User: The target is a RelE/ParE family toxin from a Cloacibacterium type II toxin-antitoxin system. How does the starting antibody Fv sit on it?

Target: MKIQLSSIAKNDILLYARKYKSDDSSLGQKFLEEIKLKAIQISENPEQSEIIYENIRIIALDSFPINLHYTFEKETETIFITAVFKKNIAPK

Starting design: VH: QVQLVQSGAEVKKPGASVKVSCKGSGYPFKYYYIHWVRQAPGQRLEWIGEIRPSNGRAKYNQKFKGRVTLTVDISASTAYMELSSLRSEDTAVYYCARGPLIDLFGMEEIWGQGTLVTVSS VL: DVVMTQSPLSLPVTPGEPASISCRSSQSILNGHYVIQLNWYLQKPGQSPQLLIYGASKRDSGVPDRFSGSGSGTDFTLKISRVEAEDVGVYYCMQDYSSTPTFGQGTKVEIK

Here is the predicted structure of the unmutated complex.
Amino acid sequence: MKIQLSSIAKNDILLYARKYKSDDSSLGQKFLEEIKLKAIQISENPEQSEIIYENIRIIALDSFPINLHYTFEKETETIFITAVFKKNIAPK
Amino acid sequence: QVQLVQSGAEVKKPGASVKVSCKGSGYPFKYYYIHWVRQAPGQRLEWIGEIRPSNGRAKYNQKFKGRVTLTVDISASTAYMELSSLRSEDTAVYYCARGPLIDLFGMEEIWGQGTLVTVSS
Amino acid sequence: DVVMTQSPLSLPVTPGEPASISCRSSQSILNGHYVIQLNWYLQKPGQSPQLLIYGASKRDSGVPDRFSGSGSGTDFTLKISRVEAEDVGVYYCMQDYSSTPTFGQGTKVEIK
Repeated sequence: MKIQLSSIAKNDILLYARKYKSDDSSLGQKFLEEIKLKAIQISENPEQSEIIYENIRIIALDSFPINLHYTFEKETETIFITAVFKKNIAPK
Repeated sequence: QVQLVQSGAEVKKPGASVKVSCKGSGYPFKYYYIHWVRQAPGQRLEWIGEIRPSNGRAKYNQKFKGRVTLTVDISASTAYMELSSLRSEDTAVYYCARGPLIDLFGMEEIWGQGTLVTVSS
Repeated sequence: DVVMTQSPLSLPVTPGEPASISCRSSQSILNGHYVIQLNWYLQKPGQSPQLLIYGASKRDSGVPDRFSGSGSGTDFTLKISRVEAEDVGVYYCMQDYSSTPTFGQGTKVEIK
């Protein structure tokens, strides 16, 4: 199973990681680690998330207000992370 | 330092089995695929298979189906390749290589030093 | 399996001059997201292979900018703008598009 990212998604992930690091030096690393863990989860069950729009599936991070948008191409066993969006949620 | 360190050279007779180890250090082992590739003397590189350490699932080149088994020991950060029913044409240098599950920071590809397996009667 | 064919198989070069290596695939290796899954490796004498180029044209971290890759579909090229003595070895292309990655025959680059 191959996992690829769009250039936009890569840049946004790195930008979020830098922003979290500025809040707490350990949060940037924890964010990147959770991205990698979520990618593993997607690769193990890519069709668990329902299609929202035009083959796009969404999965949320557990500890961060971030959604990953991805497609799954079954014939090539390829997951493509198309975008990364912050959830529209104010801090509690 | 990120590195993959493989077990030492092996000399085997036809029909025997060999188990090559590949120990990863300096990185979170379960987040990366381990690929196995071999190179017979004077020949091209040949992909054997890959294993995902997080769940132990492997994928194999059909050429080796039934003769190769890939496994991992997460607690030891070590991957293993076992090749059975050895033939003289299995004489090669066997490499392990780390590949990323996700291409966030490029390919992050690292190769072990190689393990020479010699099959002779 | 996708067959990868390199030319030339032997490439004697003079230091400071350019070098060019061709690689052709038996079928297209472009996926539905227009990602080309072609890598170039250098295996220096007595060493493990090292990744130079991925995605047909992207240099891996630490690879000098004298190395460049190009191509699409089935026809790919690695160029070295000015060959240095440390560039000797065998160059391999590899496709990672199909379920079984396959390598080219190798191109031996040596100083004449």

Model: All structures and binding effects here are computed predictions, not measurements. Numbering is sequential along each chain, and antibody residues are marked heavy or light.

Heavy CDR3 lays Leu101, Ile102, Leu104 and Phe105 against a largely hydrophobic patch of target helices and a strand, while heavy Asp103 pairs with target Lys10. Heavy Tyr31 rests on target Leu37 and Ile40. The light chain hydrogen-bonds to target strand residues, including Lys2 and Gln4. This design is our initial reference.

User: What does light Gln37Asn do?

Model: It is predicted to be tolerated, leaving the reference unchanged. The shorter amide loses its hydrogen bond to target Gln4, suggesting that bond is dispensable here.

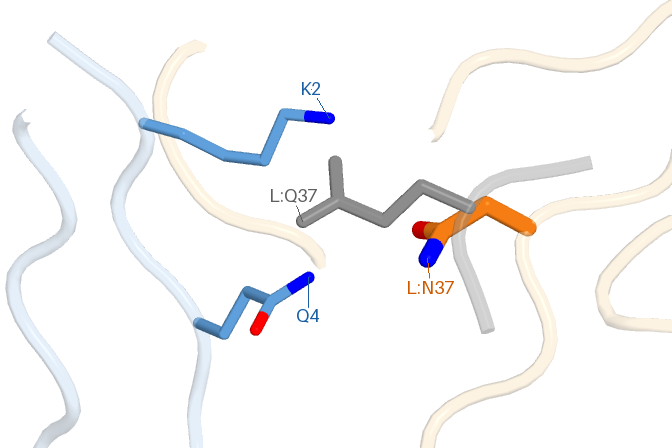
Light Gln37Asn, with the old side chain gray, the new one orange, and target Lys2 and Gln4 blue. Here and below, any dashes link polar atoms that lie close in one sampled model; the discussion ignores those that don't recur across predictions.

User: And heavy Tyr31Lys, Leu101Arg and Phe105Tyr?

Model: Together they are predicted to be damaging. No reliable pose emerges. The original residues cover target Leu14, Leu32, Leu37 and Ile40, a surface that probably suits added charge and polarity poorly.

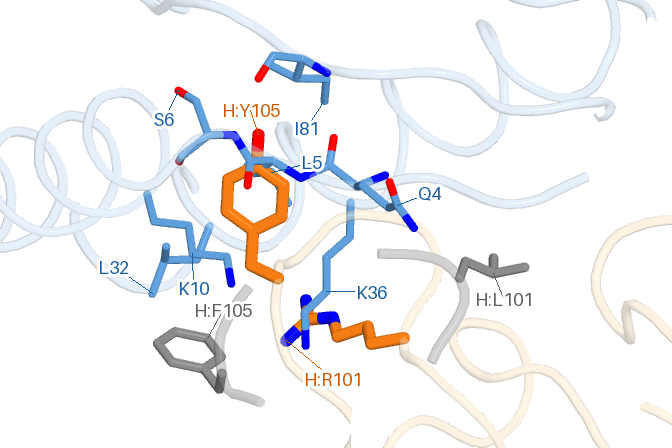
Heavy Phe105Tyr and Leu101Arg, overlaid on the reference pose near target Leu5, Lys10, Leu32 and Lys36.

User: What about heavy Tyr31Phe with Arg57Lys?

Model: This pair is predicted to be advantageous and becomes the reference. Lacking the hydroxyl, heavy Phe31 loses a hydrogen bond to target Glu33 but lies against Glu33, Lys36, Leu37 and Ile40. Neither residue at heavy 57 makes steady contact, so the ring is the likelier contributor, though its effect is not isolated.

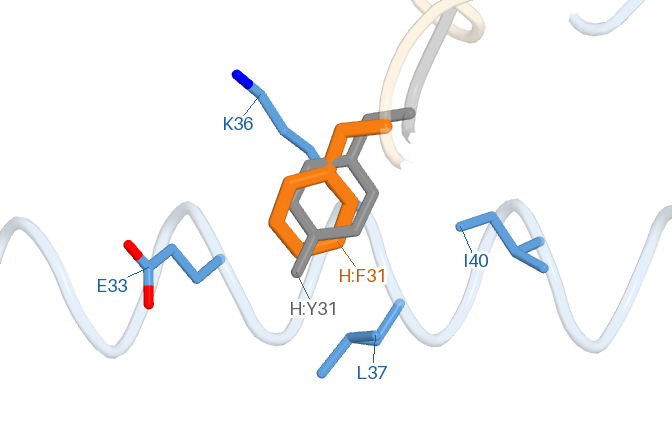
Heavy Tyr31Phe beside target Glu33, Lys36, Leu37 and Ile40.

User: How does heavy Arg52Leu fare?

Model: Predicted to be advantageous, it is carried forward. Arginine only skims target Met1, Ser43 and Glu44 in the reference, whereas leucine meets Ile40, plausibly extending the hydrophobic cover. Heavy Asn55 gains a hydrogen bond to target Glu44, although heavy Tyr32 loses one to target Lys36.

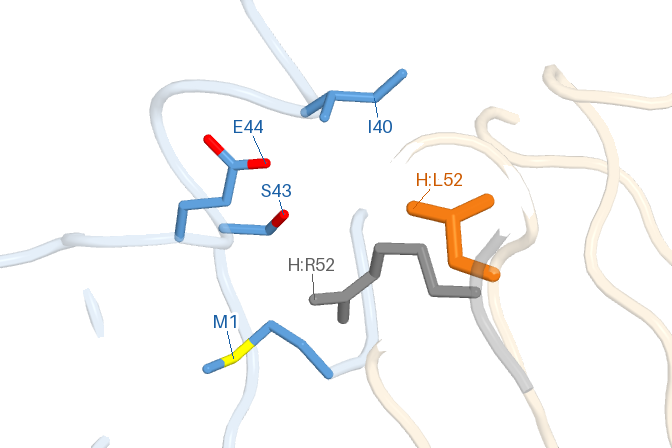
Heavy Arg52Leu with target Met1, Ile40, Ser43 and Glu44.

User: What happens with heavy Tyr32Trp, Tyr33Val and Asn55Tyr?

Model: These are predicted to be severely damaging. The pose is uncertain, but the changes may disrupt hydrogen bonds from heavy Tyr33 to target Met1 and from heavy Asn55 to target Glu44.

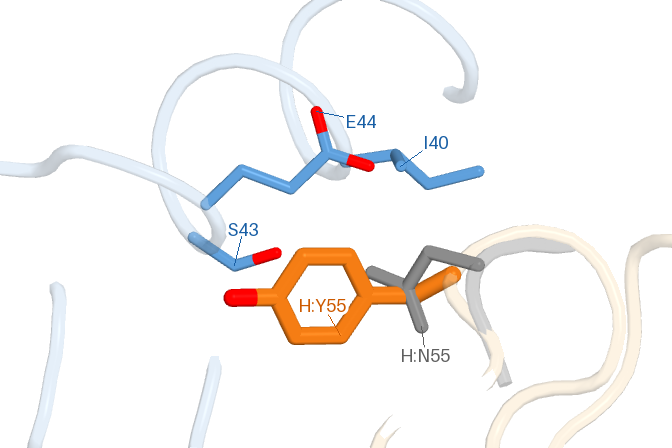
Heavy Asn55Tyr, overlaid on the reference pose near target Ile40, Ser43 and Glu44.

User: And heavy Leu104Trp with light His33Met and Ser98Gln?

Model: The combination is predicted to be strongly damaging. Leucine contacts target Leu5, Lys10, Ile13 and Leu14; tryptophan keeps Ile13 and reaches Leu32 and Ile35 instead, perhaps because of its bulk. The light changes also lose hydrogen bonds to target Thr71 and Lys2, so the cause is unresolved.

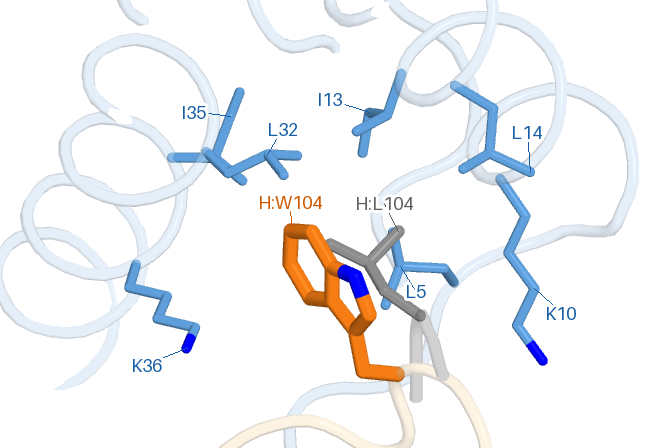
Heavy Leu104Trp among target Leu5, Ile13, Leu14, Leu32 and Ile35.

User: What of heavy Lys59His and Phe105Met with light Asn31Gly?

Model: This round is also predicted to be very damaging. Phenylalanine rests on target Leu14 and Leu32, while methionine merely grazes Leu14. Glycine removes a hydrogen bond to target Gln4. Either loss could matter; heavy 59 stays peripheral.

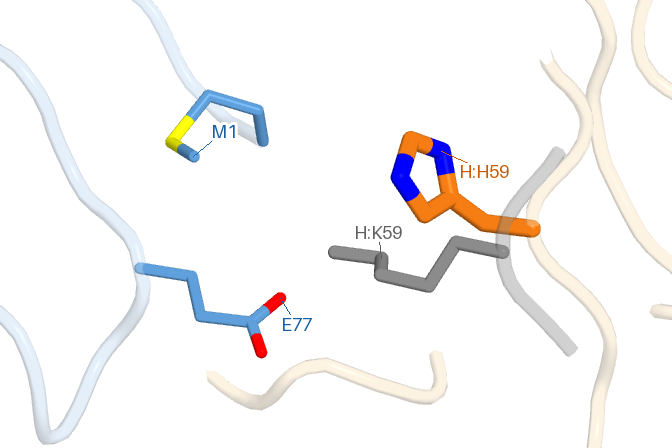
Heavy Lys59His near target Met1 and Glu77.

User: How about heavy Ile102Leu with light Gly32Ser and Val35Phe?

Model: They are predicted to be advantageous, and all join the reference. Heavy Leu102 extends beyond target Ile3 to Leu5, Lys36 and Ala39, suggesting its branching fits better. Serine adds a hydrogen bond to target Glu73, and phenylalanine covers target Gln4 and Phe80, which valine scarcely reaches. Any of these may contribute.

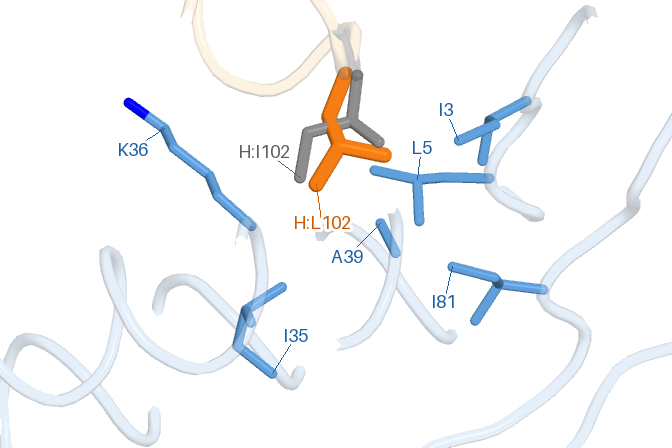
Heavy Ile102Leu among target Ile3, Leu5, Lys36 and Ala39.

User: And heavy Asn55Gly with light Gln37Phe and Ser98Asp?

Model: That set is predicted to be damaging. Removing the amides loses hydrogen bonds to target Glu44 and Gln4, apparently outweighing the new ring's packing against target Lys2 and Gln4. Light 98 remains marginal.

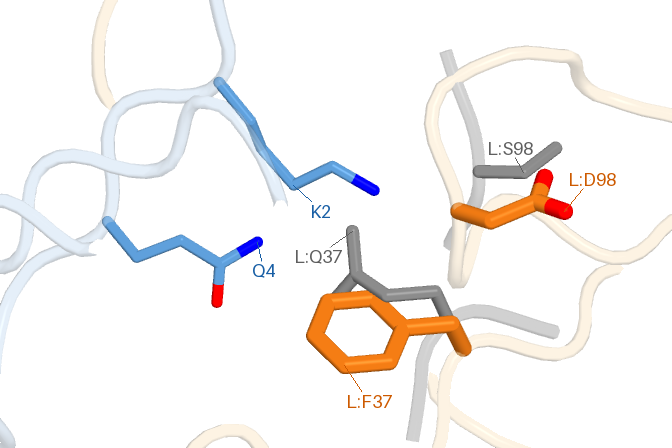
Light Gln37Phe and Ser98Asp beside target Lys2 and Gln4.

User: What does heavy Ser54Gly do alone?

Model: It is predicted to be advantageous and is kept. Both residues only brush target Ile40, but neighbouring heavy Asn55 trades its hydrogen bond to target Glu44 for one to the Ile40 backbone. Glycine's flexibility may let the loop settle better.

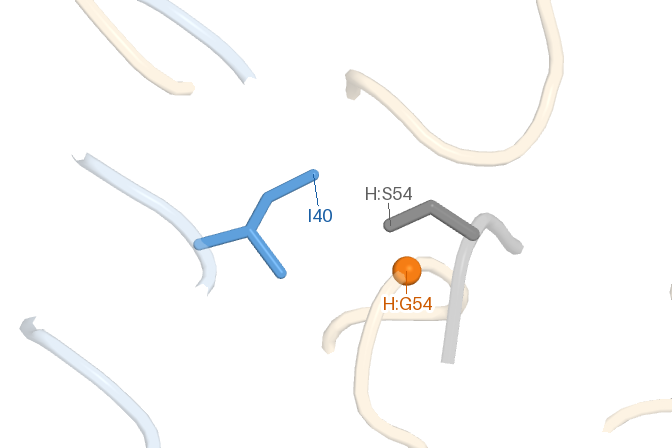
Heavy Ser54Gly near target Ile40.

User: What about heavy Tyr33Phe with light His33Gln and Gln37Asn?

Model: Predicted to be advantageous, these form the new reference. Light Asn37 here keeps the hydrogen bond to target Gln4 and adds packing against Lys2, while light 33 stays on target Phe80. However, heavy 33 loses its bond to target Met1, and heavy Asp103 its salt bridge, so the contacts do not readily explain the gain.

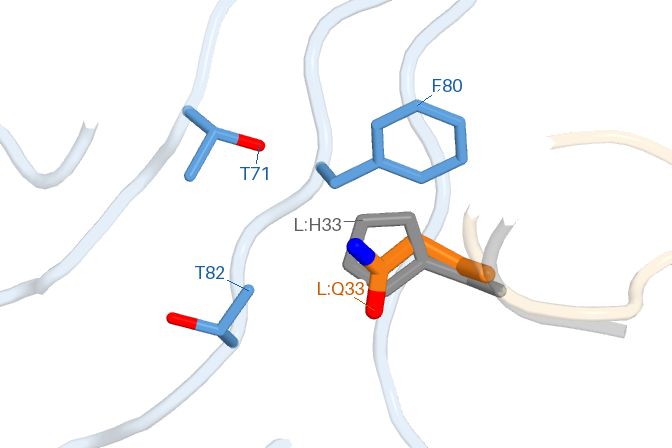
Light His33Gln with target Thr71, Phe80 and Thr82.

User: And heavy Leu102Lys and Leu104Asp with light Phe35Val?

Model: The changes are predicted to be severely damaging. No dependable pose is found. Both leucines face hydrophobic target residues, including Leu5, where burying charges is probably costly, and valine removes the ring covering target Phe80.

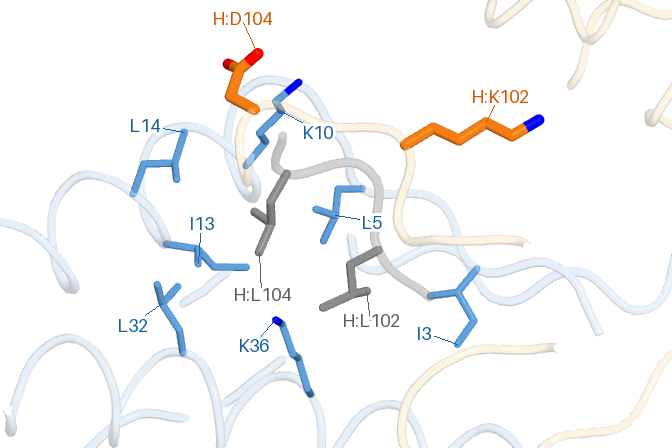
Heavy Leu102Lys and Leu104Asp, overlaid on the reference pose near target Ile3, Leu5, Ile13 and Leu14.

User: How do heavy Phe33Tyr and Lys59Trp fare?

Model: They are predicted to be tolerated; the reference stands. Tyrosine restores the hydrogen bond to the target Met1 backbone. Tryptophan exchanges a salt bridge with target Glu77 for packing against Met1 and Ser43, possibly an even trade.

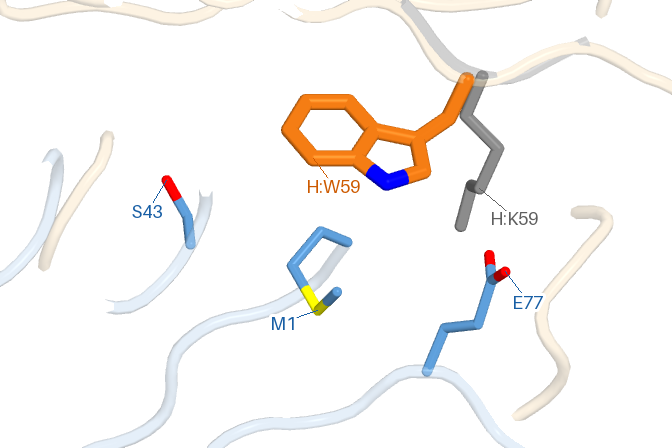
Heavy Lys59Trp with target Met1, Ser43 and Glu77.

User: And heavy Met107Arg?

Model: The predicted effect is neutral, and the change is not kept. Neither side chain steadily contacts the target, which probably explains why.

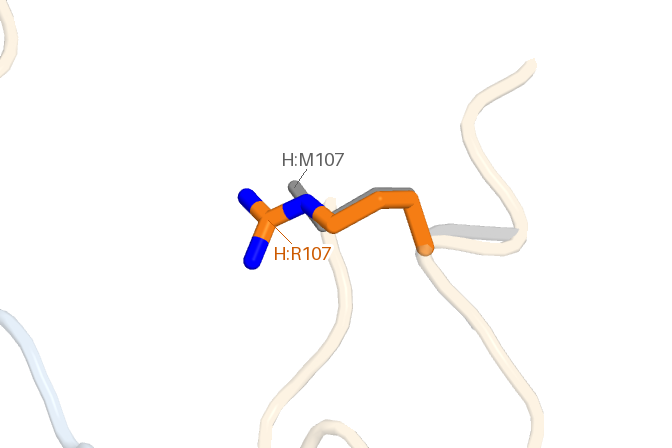
Heavy Met107Arg, with no target residue close enough to draw.

User: What about heavy Phe31His, Leu101Arg and Leu104Asn?

Model: This group is predicted to be highly damaging. It yields no trustworthy pose. Polar or charged side chains replace those covering target Leu5, Ile13, Leu37 and Ile40, presumably undermining hydrophobic packing.

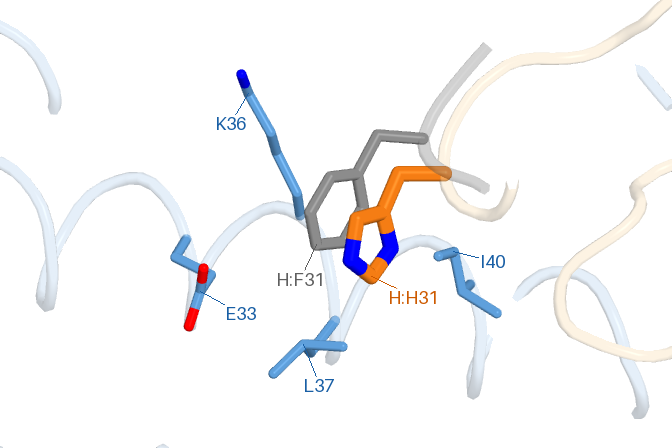
Heavy Phe31His, overlaid on the reference pose near target Glu33, Lys36, Leu37 and Ile40.

User: And heavy Pro28Thr and Leu101Val with light Ser99Thr?

Model: These are predicted to be tolerated, without displacing the reference. The smaller valine keeps target Lys36 but loses Ile3, Ala39 and Ile40. In possible compensation, light Thr99 adds target Thr76, and heavy Asp103 regains its salt bridge. Heavy 28 makes no steady contact either way.

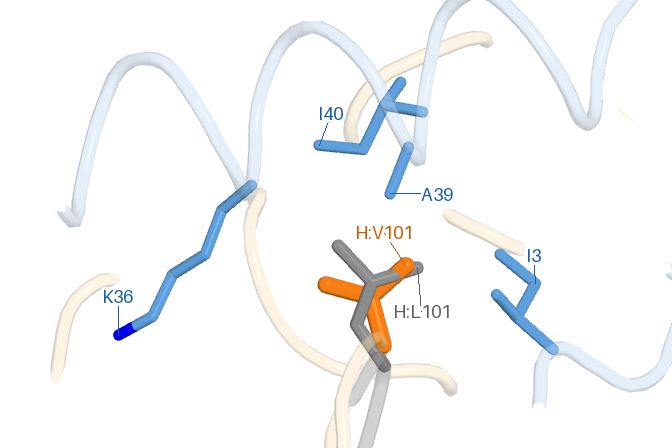
Heavy Leu101Val beside target Ile3, Lys36, Ala39 and Ile40.

User: Which design is best overall?

Model: The current reference, predicted to be far better than the start. It carries heavy Tyr31Phe, Tyr33Phe, Arg52Leu, Ser54Gly, Arg57Lys and Ile102Leu, plus light Gly32Ser, His33Gln, Val35Phe and Gln37Asn.

Its sequence: VH: QVQLVQSGAEVKKPGASVKVSCKGSGYPFKFYFIHWVRQAPGQRLEWIGEILPGNGKAKYNQKFKGRVTLTVDISASTAYMELSSLRSEDTAVYYCARGPLLDLFGMEEIWGQGTLVTVSS VL: DVVMTQSPLSLPVTPGEPASISCRSSQSILNSQYFINLNWYLQKPGQSPQLLIYGASKRDSGVPDRFSGSGSGTDFTLKISRVEAEDVGVYYCMQDYSSTPTFGQGTKVEIK

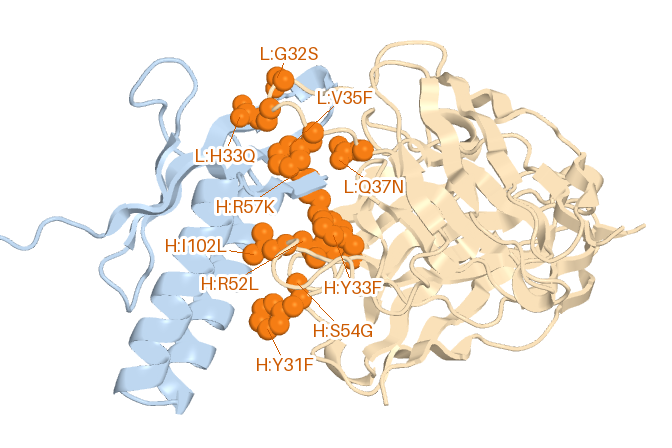
The final complex, with the target pale blue, the binder pale orange and changed side chains as orange spheres.

User: What does this target want from a binder?

Model: The predictions favor a hydrophobic centre: leucines at heavy 102 and 104 against target Ile3, Leu5 and Ile13, heavy Phe105 on target Leu14, and heavy Phe31, Leu52 and Leu101 around target Ile40, with valine also tolerated at heavy 101.

Around it, they favor glycine at heavy 54 beside a hydrogen-bonding heavy Asn55, amides at light 31 and 37 for target Gln4, light Ser32 for target Glu73, and an aromatic light 35 over target Phe80.

They disfavor charged or polar replacements in the centre, extra bulk at heavy 104 and loss of the surrounding amides, though these warnings all come from grouped changes.